The target is a thioesterase from a Chloroflexota bacterium.

Target sequence: MPDLTDKIQQGLKHEREWTVADCMLYSPGGDPSRATLSSPSMINELETTAMLGLDHLLPNDGFTVGFHVDIKHVAPAPPGARMKTTAELIEVSGTRFRFHVEAHDLDSGKLIGIGTHRRAAIFP

Starting nanobody, numbered sequentially: QVQLQESGGGLVQAGGSLRLSCATSTHLSNLGFVAWFRQAPGKEREFVAVLDIPPDATDYANSVKNRFTISRDNAKNTVYLQMNSLKPEDTAVYYCAAGNSLIGVFKPRRLDNWGQGTQVTVSS

Computed backbone of the complex, before any changes:
């Protein structure tokens, strides 16, 4: 197993800014006037934030795969909303990693999603 | 295979600005990302910036954060790298790369679709 020391430790933090795109929306009852960011799309952006914050530090062409999500979608986000997702590494156990993750409306700071996400490293 | 062509490189004094262009042979909506890398003499190719398409999310190397901005113009099938407050350390050949998945995006050996590069030289 490659050495994962000094650069990959608790407190490692990454964030991304993005825009809610049409393909990320859910419309309850098929009503476009009610369209908001879907939970699966929000979760995907949270996982991507964790992945990109960690994978650039992995040696030997390593990458991670997600295997656990425990995320609450606590408020809607409208079409075109500017978003900020953050991932903070809170536990490292061998080649497994636990993140605290949050999604916020970038302009207002409103909390949209929060929870934990776990990833495992794979070395080709 | 998507063809990529960089342009906009040149010689500039420290503190100056340049805008690089990465023209693609396809609609940008057909790509998952476009990224910029750079390679200084005697060094490995290193990540600079990436634009995730969609949701127009961006990531930057720490060394260029707040100085460089990645953006796109869909009508021209072109991704830009605006480079401000240039330093001699930014001297390198700049390459664009494109692909469909962000897994391994920071690892140049995992990317298969590159432009031919454009030289940026920053004099002190």
């Amino acid at each position: 197993m490659p050495d994962l020391t000094d650069k990959i430790q608790q407190g490692l933090k990454h964030e991304r800014e993005w825009t809610v795109a049409d393909c990320m929306l859910y419309s309850p009852g098929g009503d476009p006037s009610r369209a908001t960011l879907s939970s699966p799309s929000m979760i995907n952006e949270l996982e991507t934030t964790a992945m990109l914050g960690l994978d650039h530090l992995l040696p030997n062409d390593g990458f991670t795969v997600g295997f656990h999500v425990d995320i609450k979608h606590v408020a809607p986000a409208p079409p075109g909303a500017r978003m900020k997702t953050t991932a903070e590494l809170i536990e490292v156990s061998g080649t497994r990693f636990r993140f605290h993750v949050e999604a916020h409306d970038l302009d207002s700071g409103k909390l949209i999603g929060i929870g934990t996400h776990r990833r495992a490293a794979i070395f080709p | 295979q998507v063809q990529l062509q960089e342009s906009g490189g040149g010689l500039v004094q420290a503190g100056g600005s340049l805008r690089l262009s990465c023209a693609t042979s396809t609609h940008l909506s057909n790509l998952g990302f476009v990224a910029w890398f750079r390679q200084a003499p005697g060094k490995e190719r290193e990540f600079v910036a990436v634009l995730d398409i969609p949701p127009d999310a961006t990531d930057y190397a720490n060394s260029v954060k707040n100085r460089f901005t990645i953006s796109r113009d869909n009508a021209k099938n072109t991704v830009y790298l605006q480079m401000n407050s240039l330093k001699p350390e930014d001297t390198a050949v700049y390459y664009c790369a494109a692909g469909n998945s962000l897994i391994g995006v920071f690892k140049p050996r995992r990317l298969d679709n590159w432009g031919q590069g454009t030289q940026v030289t920053v004099s002190s």

Every structure here, and every verdict on whether a change helps, hurts or preserves binding, is computed rather than measured.

What happens when the binder takes P54V in CDR2 and L111I in CDR3?

Prediction: The modelled interface improves, and this design becomes the incumbent. P54 only grazes the target's A21 and C23, and valine extends that light touch to M24. Position 111 makes no lasting contact either way. The contacts explain little, and neither change can be credited alone.

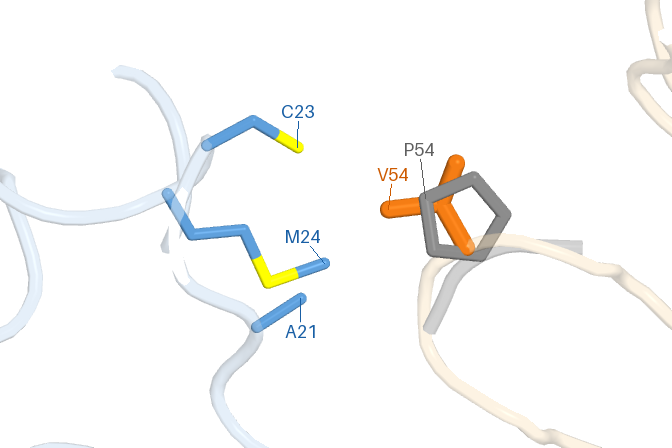
P54V beside target A21, C23 and M24, with the old side chain gray, the new one orange and target residues blue. These views use one predicted model apiece and draw its polar contacts as dashes; the text follows the consensus of the predictions, so the two can differ.

What does L102N do in CDR3?

Prediction: It is expected to diminish binding. Leucine rests against the target's L52, while asparagine finds no steady partner, so the likely cost is a lost hydrophobic contact. Elsewhere, binder R110 leaves target F63, and new polar links from binder D56 and T58 to target R82 and E17 do not compensate.

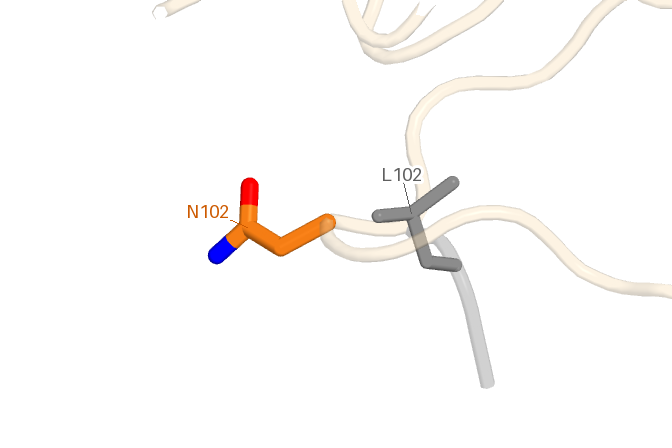
L102N, with the old binder laid onto the new pose.

How does P55Y fare in CDR2?

Prediction: The modelled interface deteriorates sharply. Proline nestles against the target's W18, M24 and E45, and its backbone hydrogen-bonds to that of T19. With tyrosine, the binder cannot be placed reliably. The aromatic ring may be too bulky for this spot.

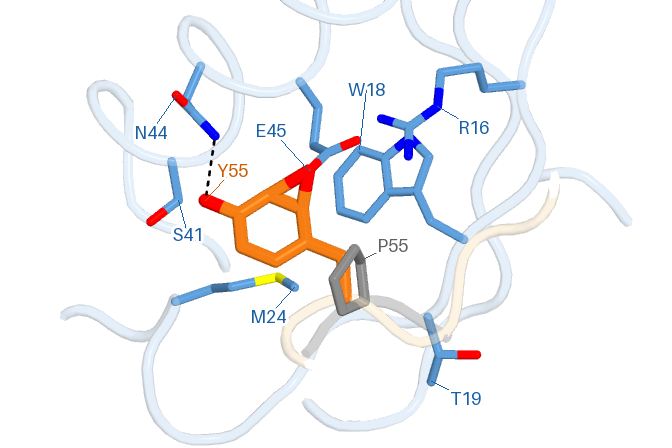
P55Y among target W18, T19, M24 and E45.

What about P55I together with R110F in CDR3?

Prediction: Modelled binding is essentially unchanged, so the incumbent stays. Isoleucine keeps all of proline's contacts, including the backbone bond to target T19, and phenylalanine lies against target F63 as arginine did. In this pairing, at least, neither the proline ring nor the positive charge seems essential.

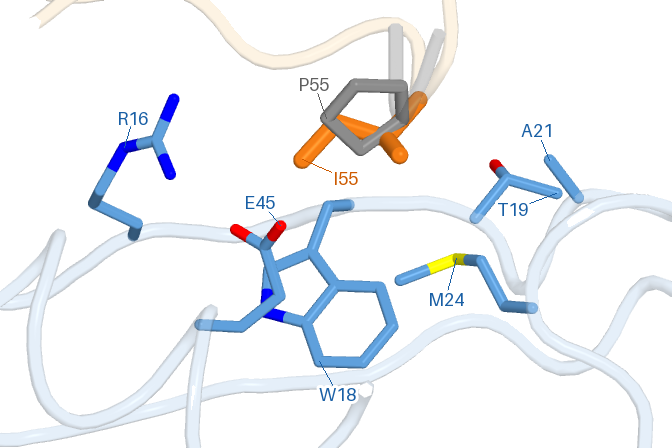
P55I with target W18, T19, M24 and E45.

What follows from reversing a CDR3 charge with K107E?

Prediction: The change is predicted to diminish binding greatly. Lysine hydrogen-bonds to the backbone of target L58 and lies along D61, whereas the glutamate design has no dependable pose. A carboxylate cannot donate that hydrogen bond, and it probably repels the target's aspartate too.

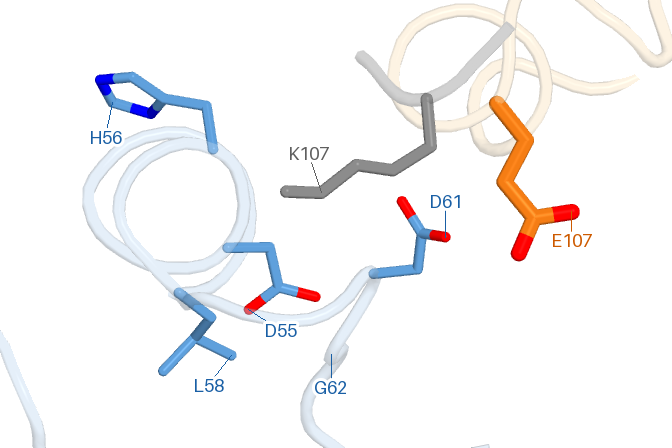
K107E near target D55, L58 and D61.

How does the binder respond to an acidic side chain, with P55E?

Prediction: Its modelled interface deteriorates severely. No trustworthy arrangement emerges to compare with proline's fit against target W18, M24 and E45. A longer, negatively charged side chain plausibly sits poorly between two hydrophobic residues and another acid.

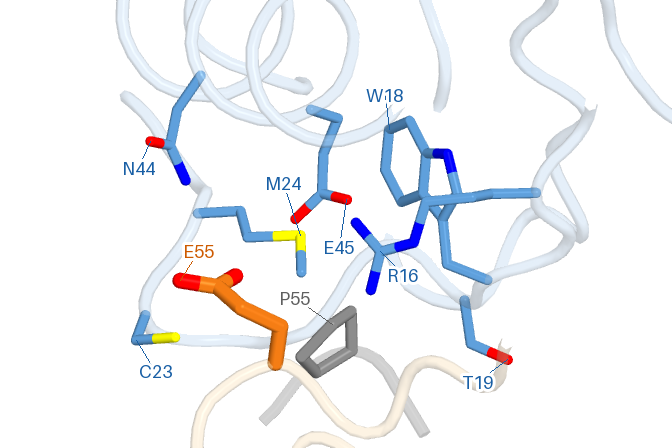
P55E alongside target W18, M24 and E45.

And what of a hydrophobic one, with P55L?

Prediction: Computed binding diminishes steeply. Leucine keeps the backbone bond to target T19 and the contacts with M24 and E45, but loses W18. A new hydrogen bond from binder K107 to the backbone of target D55 does not make up the difference. Since isoleucine kept the tryptophan contact, shape seems to matter here beyond hydrophobicity.

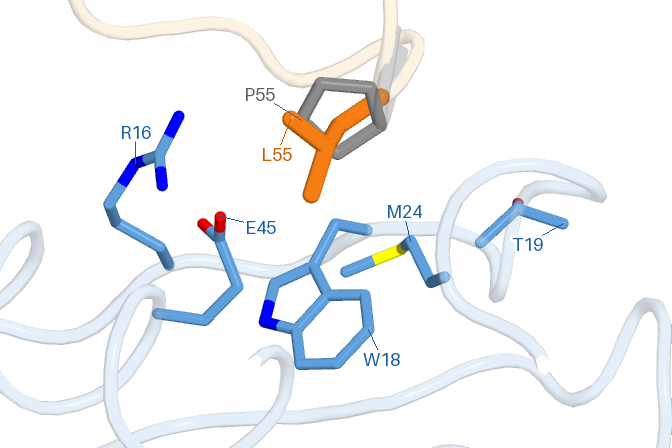
P55L next to target W18, T19, M24 and E45.

What if P55I is paired with its CDR2 neighbor, D56E?

Prediction: The pair is expected to diminish binding. Isoleucine again preserves proline's contacts, and either acid at binder position 56 only skims target E17, W18, T19 and R82. Binder D52 no longer sits near the like charge of target E45. None of this explains the decline. The earlier neutral result with P55I casts suspicion on D56E, though that trial also carried R110F.

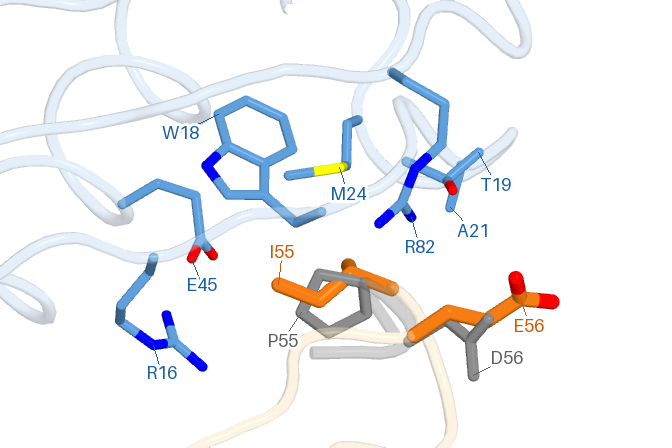
P55I and D56E with target W18, T19, M24, E45 and R82.

Where do D52Y in CDR2 and R110N in CDR3 lead?

Prediction: The modelled interface deteriorates markedly. Tyrosine escapes the like charge of target E45 and leans on target L52, but gives up the salt bridge to R16. Asparagine loses arginine's contact with target F63 and merely brushes N60. Either loss could be responsible, and a new backbone hydrogen bond from binder G104 to target D55 brings no rescue.

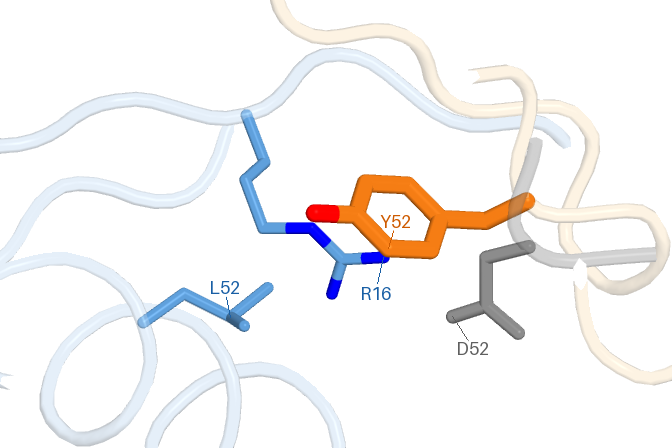
D52Y with target R16 and L52.

What comes of exchanging one ring for another in CDR3, with F106H?

Prediction: This is predicted to boost binding, and H106 joins the incumbent. Phenylalanine lies against the target's helical L52, D55 and H56, and histidine keeps L52 and H56. A smaller, more polar ring may suit this partly polar surface, although no new bond appears to account for the gain.

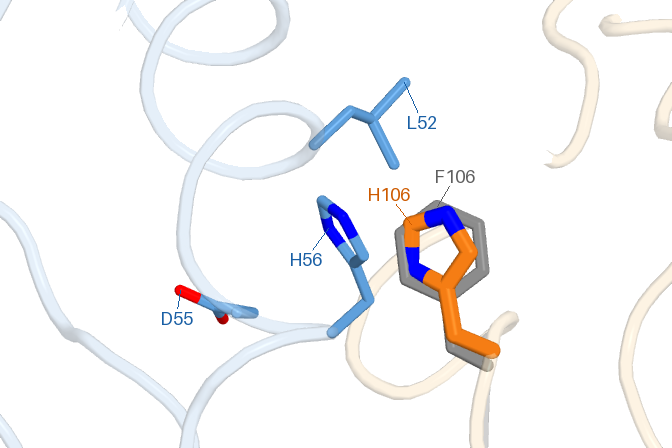
F106H against target L52, D55 and H56.

Does V54I in CDR2 make a difference?

Prediction: The modelled interface holds steady, and the incumbent keeps valine. Valine lightly touches target A21, C23 and M24, and isoleucine just the first two. An extra carbon seems to matter little at the interface's edge.

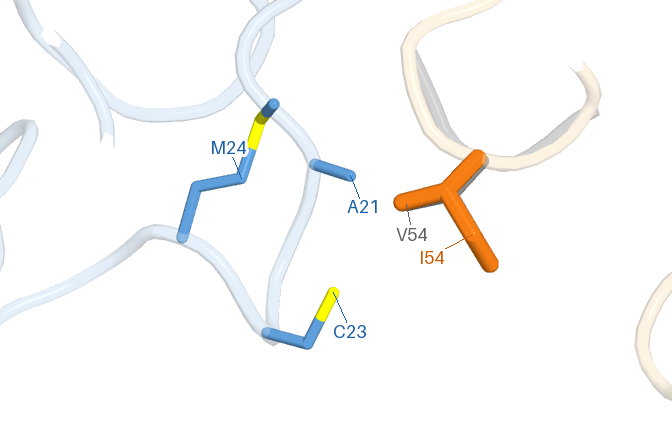
V54I near target A21, C23 and M24.

What is the effect of lengthening two CDR2 acids, with D56E and D59E?

Prediction: Modelled binding diminishes. E59 retains the hydrogen bond to target H14 and the salt bridge to R16 while adding contact with L52, and E56 remains peripheral. Binder I103 gains target F63, but P55 loses its backbone bond to target T19 and A57 comes off target W18. The longer side chains may nudge CDR2 away from that strand.

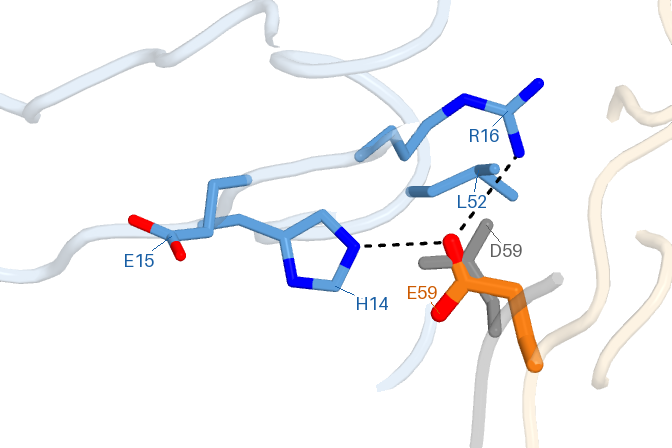
D59E beside target H14, R16 and L52.

How do D52N in CDR2 and R109Y in CDR3 play out?

Prediction: The modelled interface deteriorates. Two salt bridges disappear: N52 hardly reaches target R16, and Y109 meets target D61 through a hydrogen bond and packing instead. The binder's hold on target T19 and W18, through P55 and A57, also slips. Neutral groups appear to be poor substitutes for these charges, though the two effects cannot be separated.

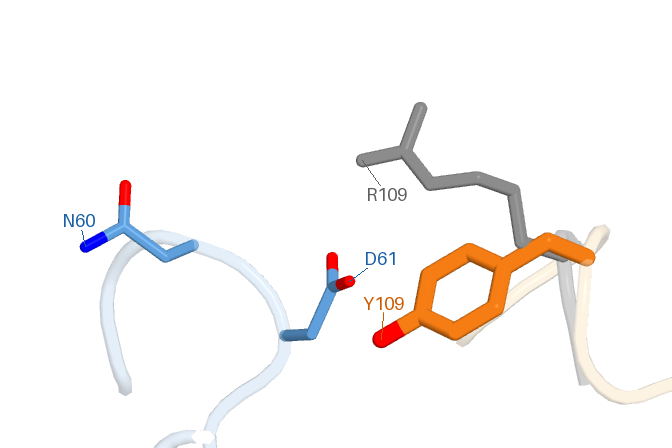
R109Y with target N60 and D61.

What happens with A57V and D59F, both in CDR2?

Prediction: Together they are expected to diminish binding substantially. Valine keeps alanine's contact with target W18 and adds R16. Phenylalanine settles against target H14, L52 and H56, but forfeits aspartate's hydrogen bond to H14 and salt bridge to R16. Binder V54 and I103 gain contact with target C23 and F63, while the backbone bond to target T19 is lost. The added packing apparently cannot replace those polar links.

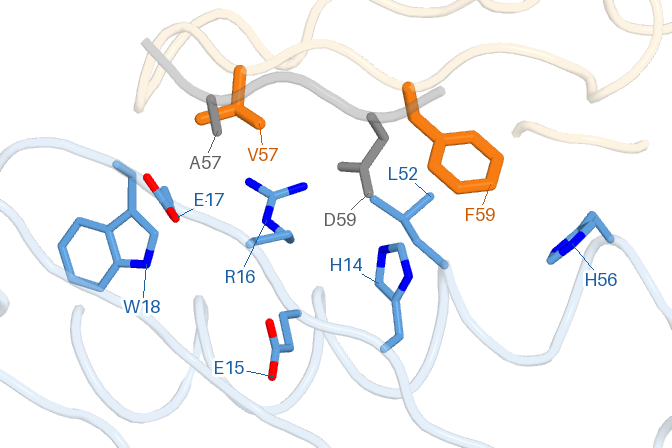
D59F and A57V among target H14, R16, W18, L52 and H56.

What do P55A in CDR2 and I103F in CDR3 do together?

Prediction: They boost computed binding, and both pass into the incumbent. Alanine sheds proline's packing against target W18, M24 and E45 but keeps the backbone bond to T19. Binder position 103 shifts from target M51 to F63, pairing two aromatic rings. That pairing may drive the gain, or a small residue at 55 may let CDR2 settle more easily. This trial isolates neither.

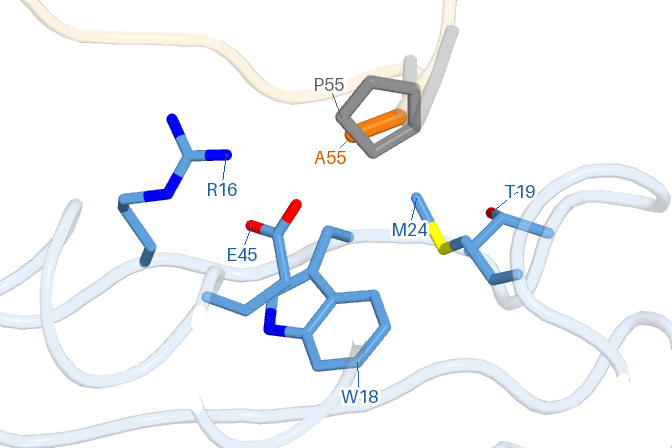
P55A with target W18, T19, M24 and E45.

The best design overall carries P54V, P55A, I103F, F106H and L111I. It is predicted to bind far better than the starting nanobody, and its interface is modelled with confidence.

Final sequence: QVQLQESGGGLVQAGGSLRLSCATSTHLSNLGFVAWFRQAPGKEREFVAVLDIVADATDYANSVKNRFTISRDNAKNTVYLQMNSLKPEDTAVYYCAAGNSLFGVHKPRRIDNWGQGTQVTVSS

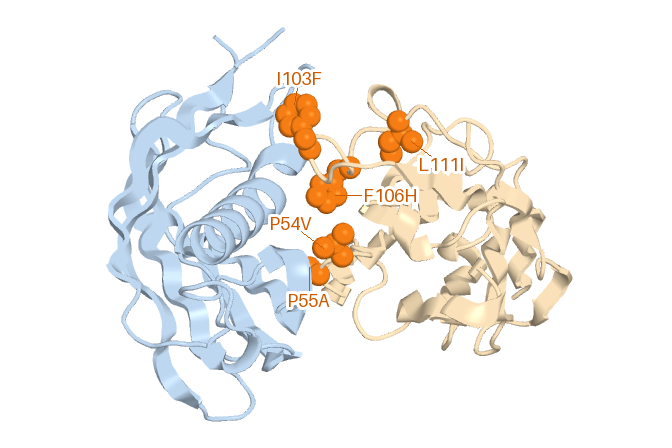
The final complex, with the target pale blue, the binder pale orange and the side chains that differ from the start as orange spheres.

Against this target, the predictions favor a CDR2 that meets the strands with polar bonds. That means aspartates at binder positions 52 and 59, facing target R16 and H14, and a backbone bond from position 55 to target T19. In the final model, binder D56 also pairs with target R82, and A57 rests on target W18. Position 55 seems to need a compact side chain: alanine and proline serve, isoleucine can be tolerated, and tyrosine, glutamate and leucine are best avoided.

In CDR3, the predictions favor leucine at 102 against target L52, histidine at 106 against target L52 and H56, and possibly an aromatic ring at 103 against target F63. Positive side chains at 107 and 109 suit the target loop around L58 and D61. Avoid an acid at 107 or asparagine at 102, and be wary of trading salt bridges for packing, since every design that did so is predicted to bind less well.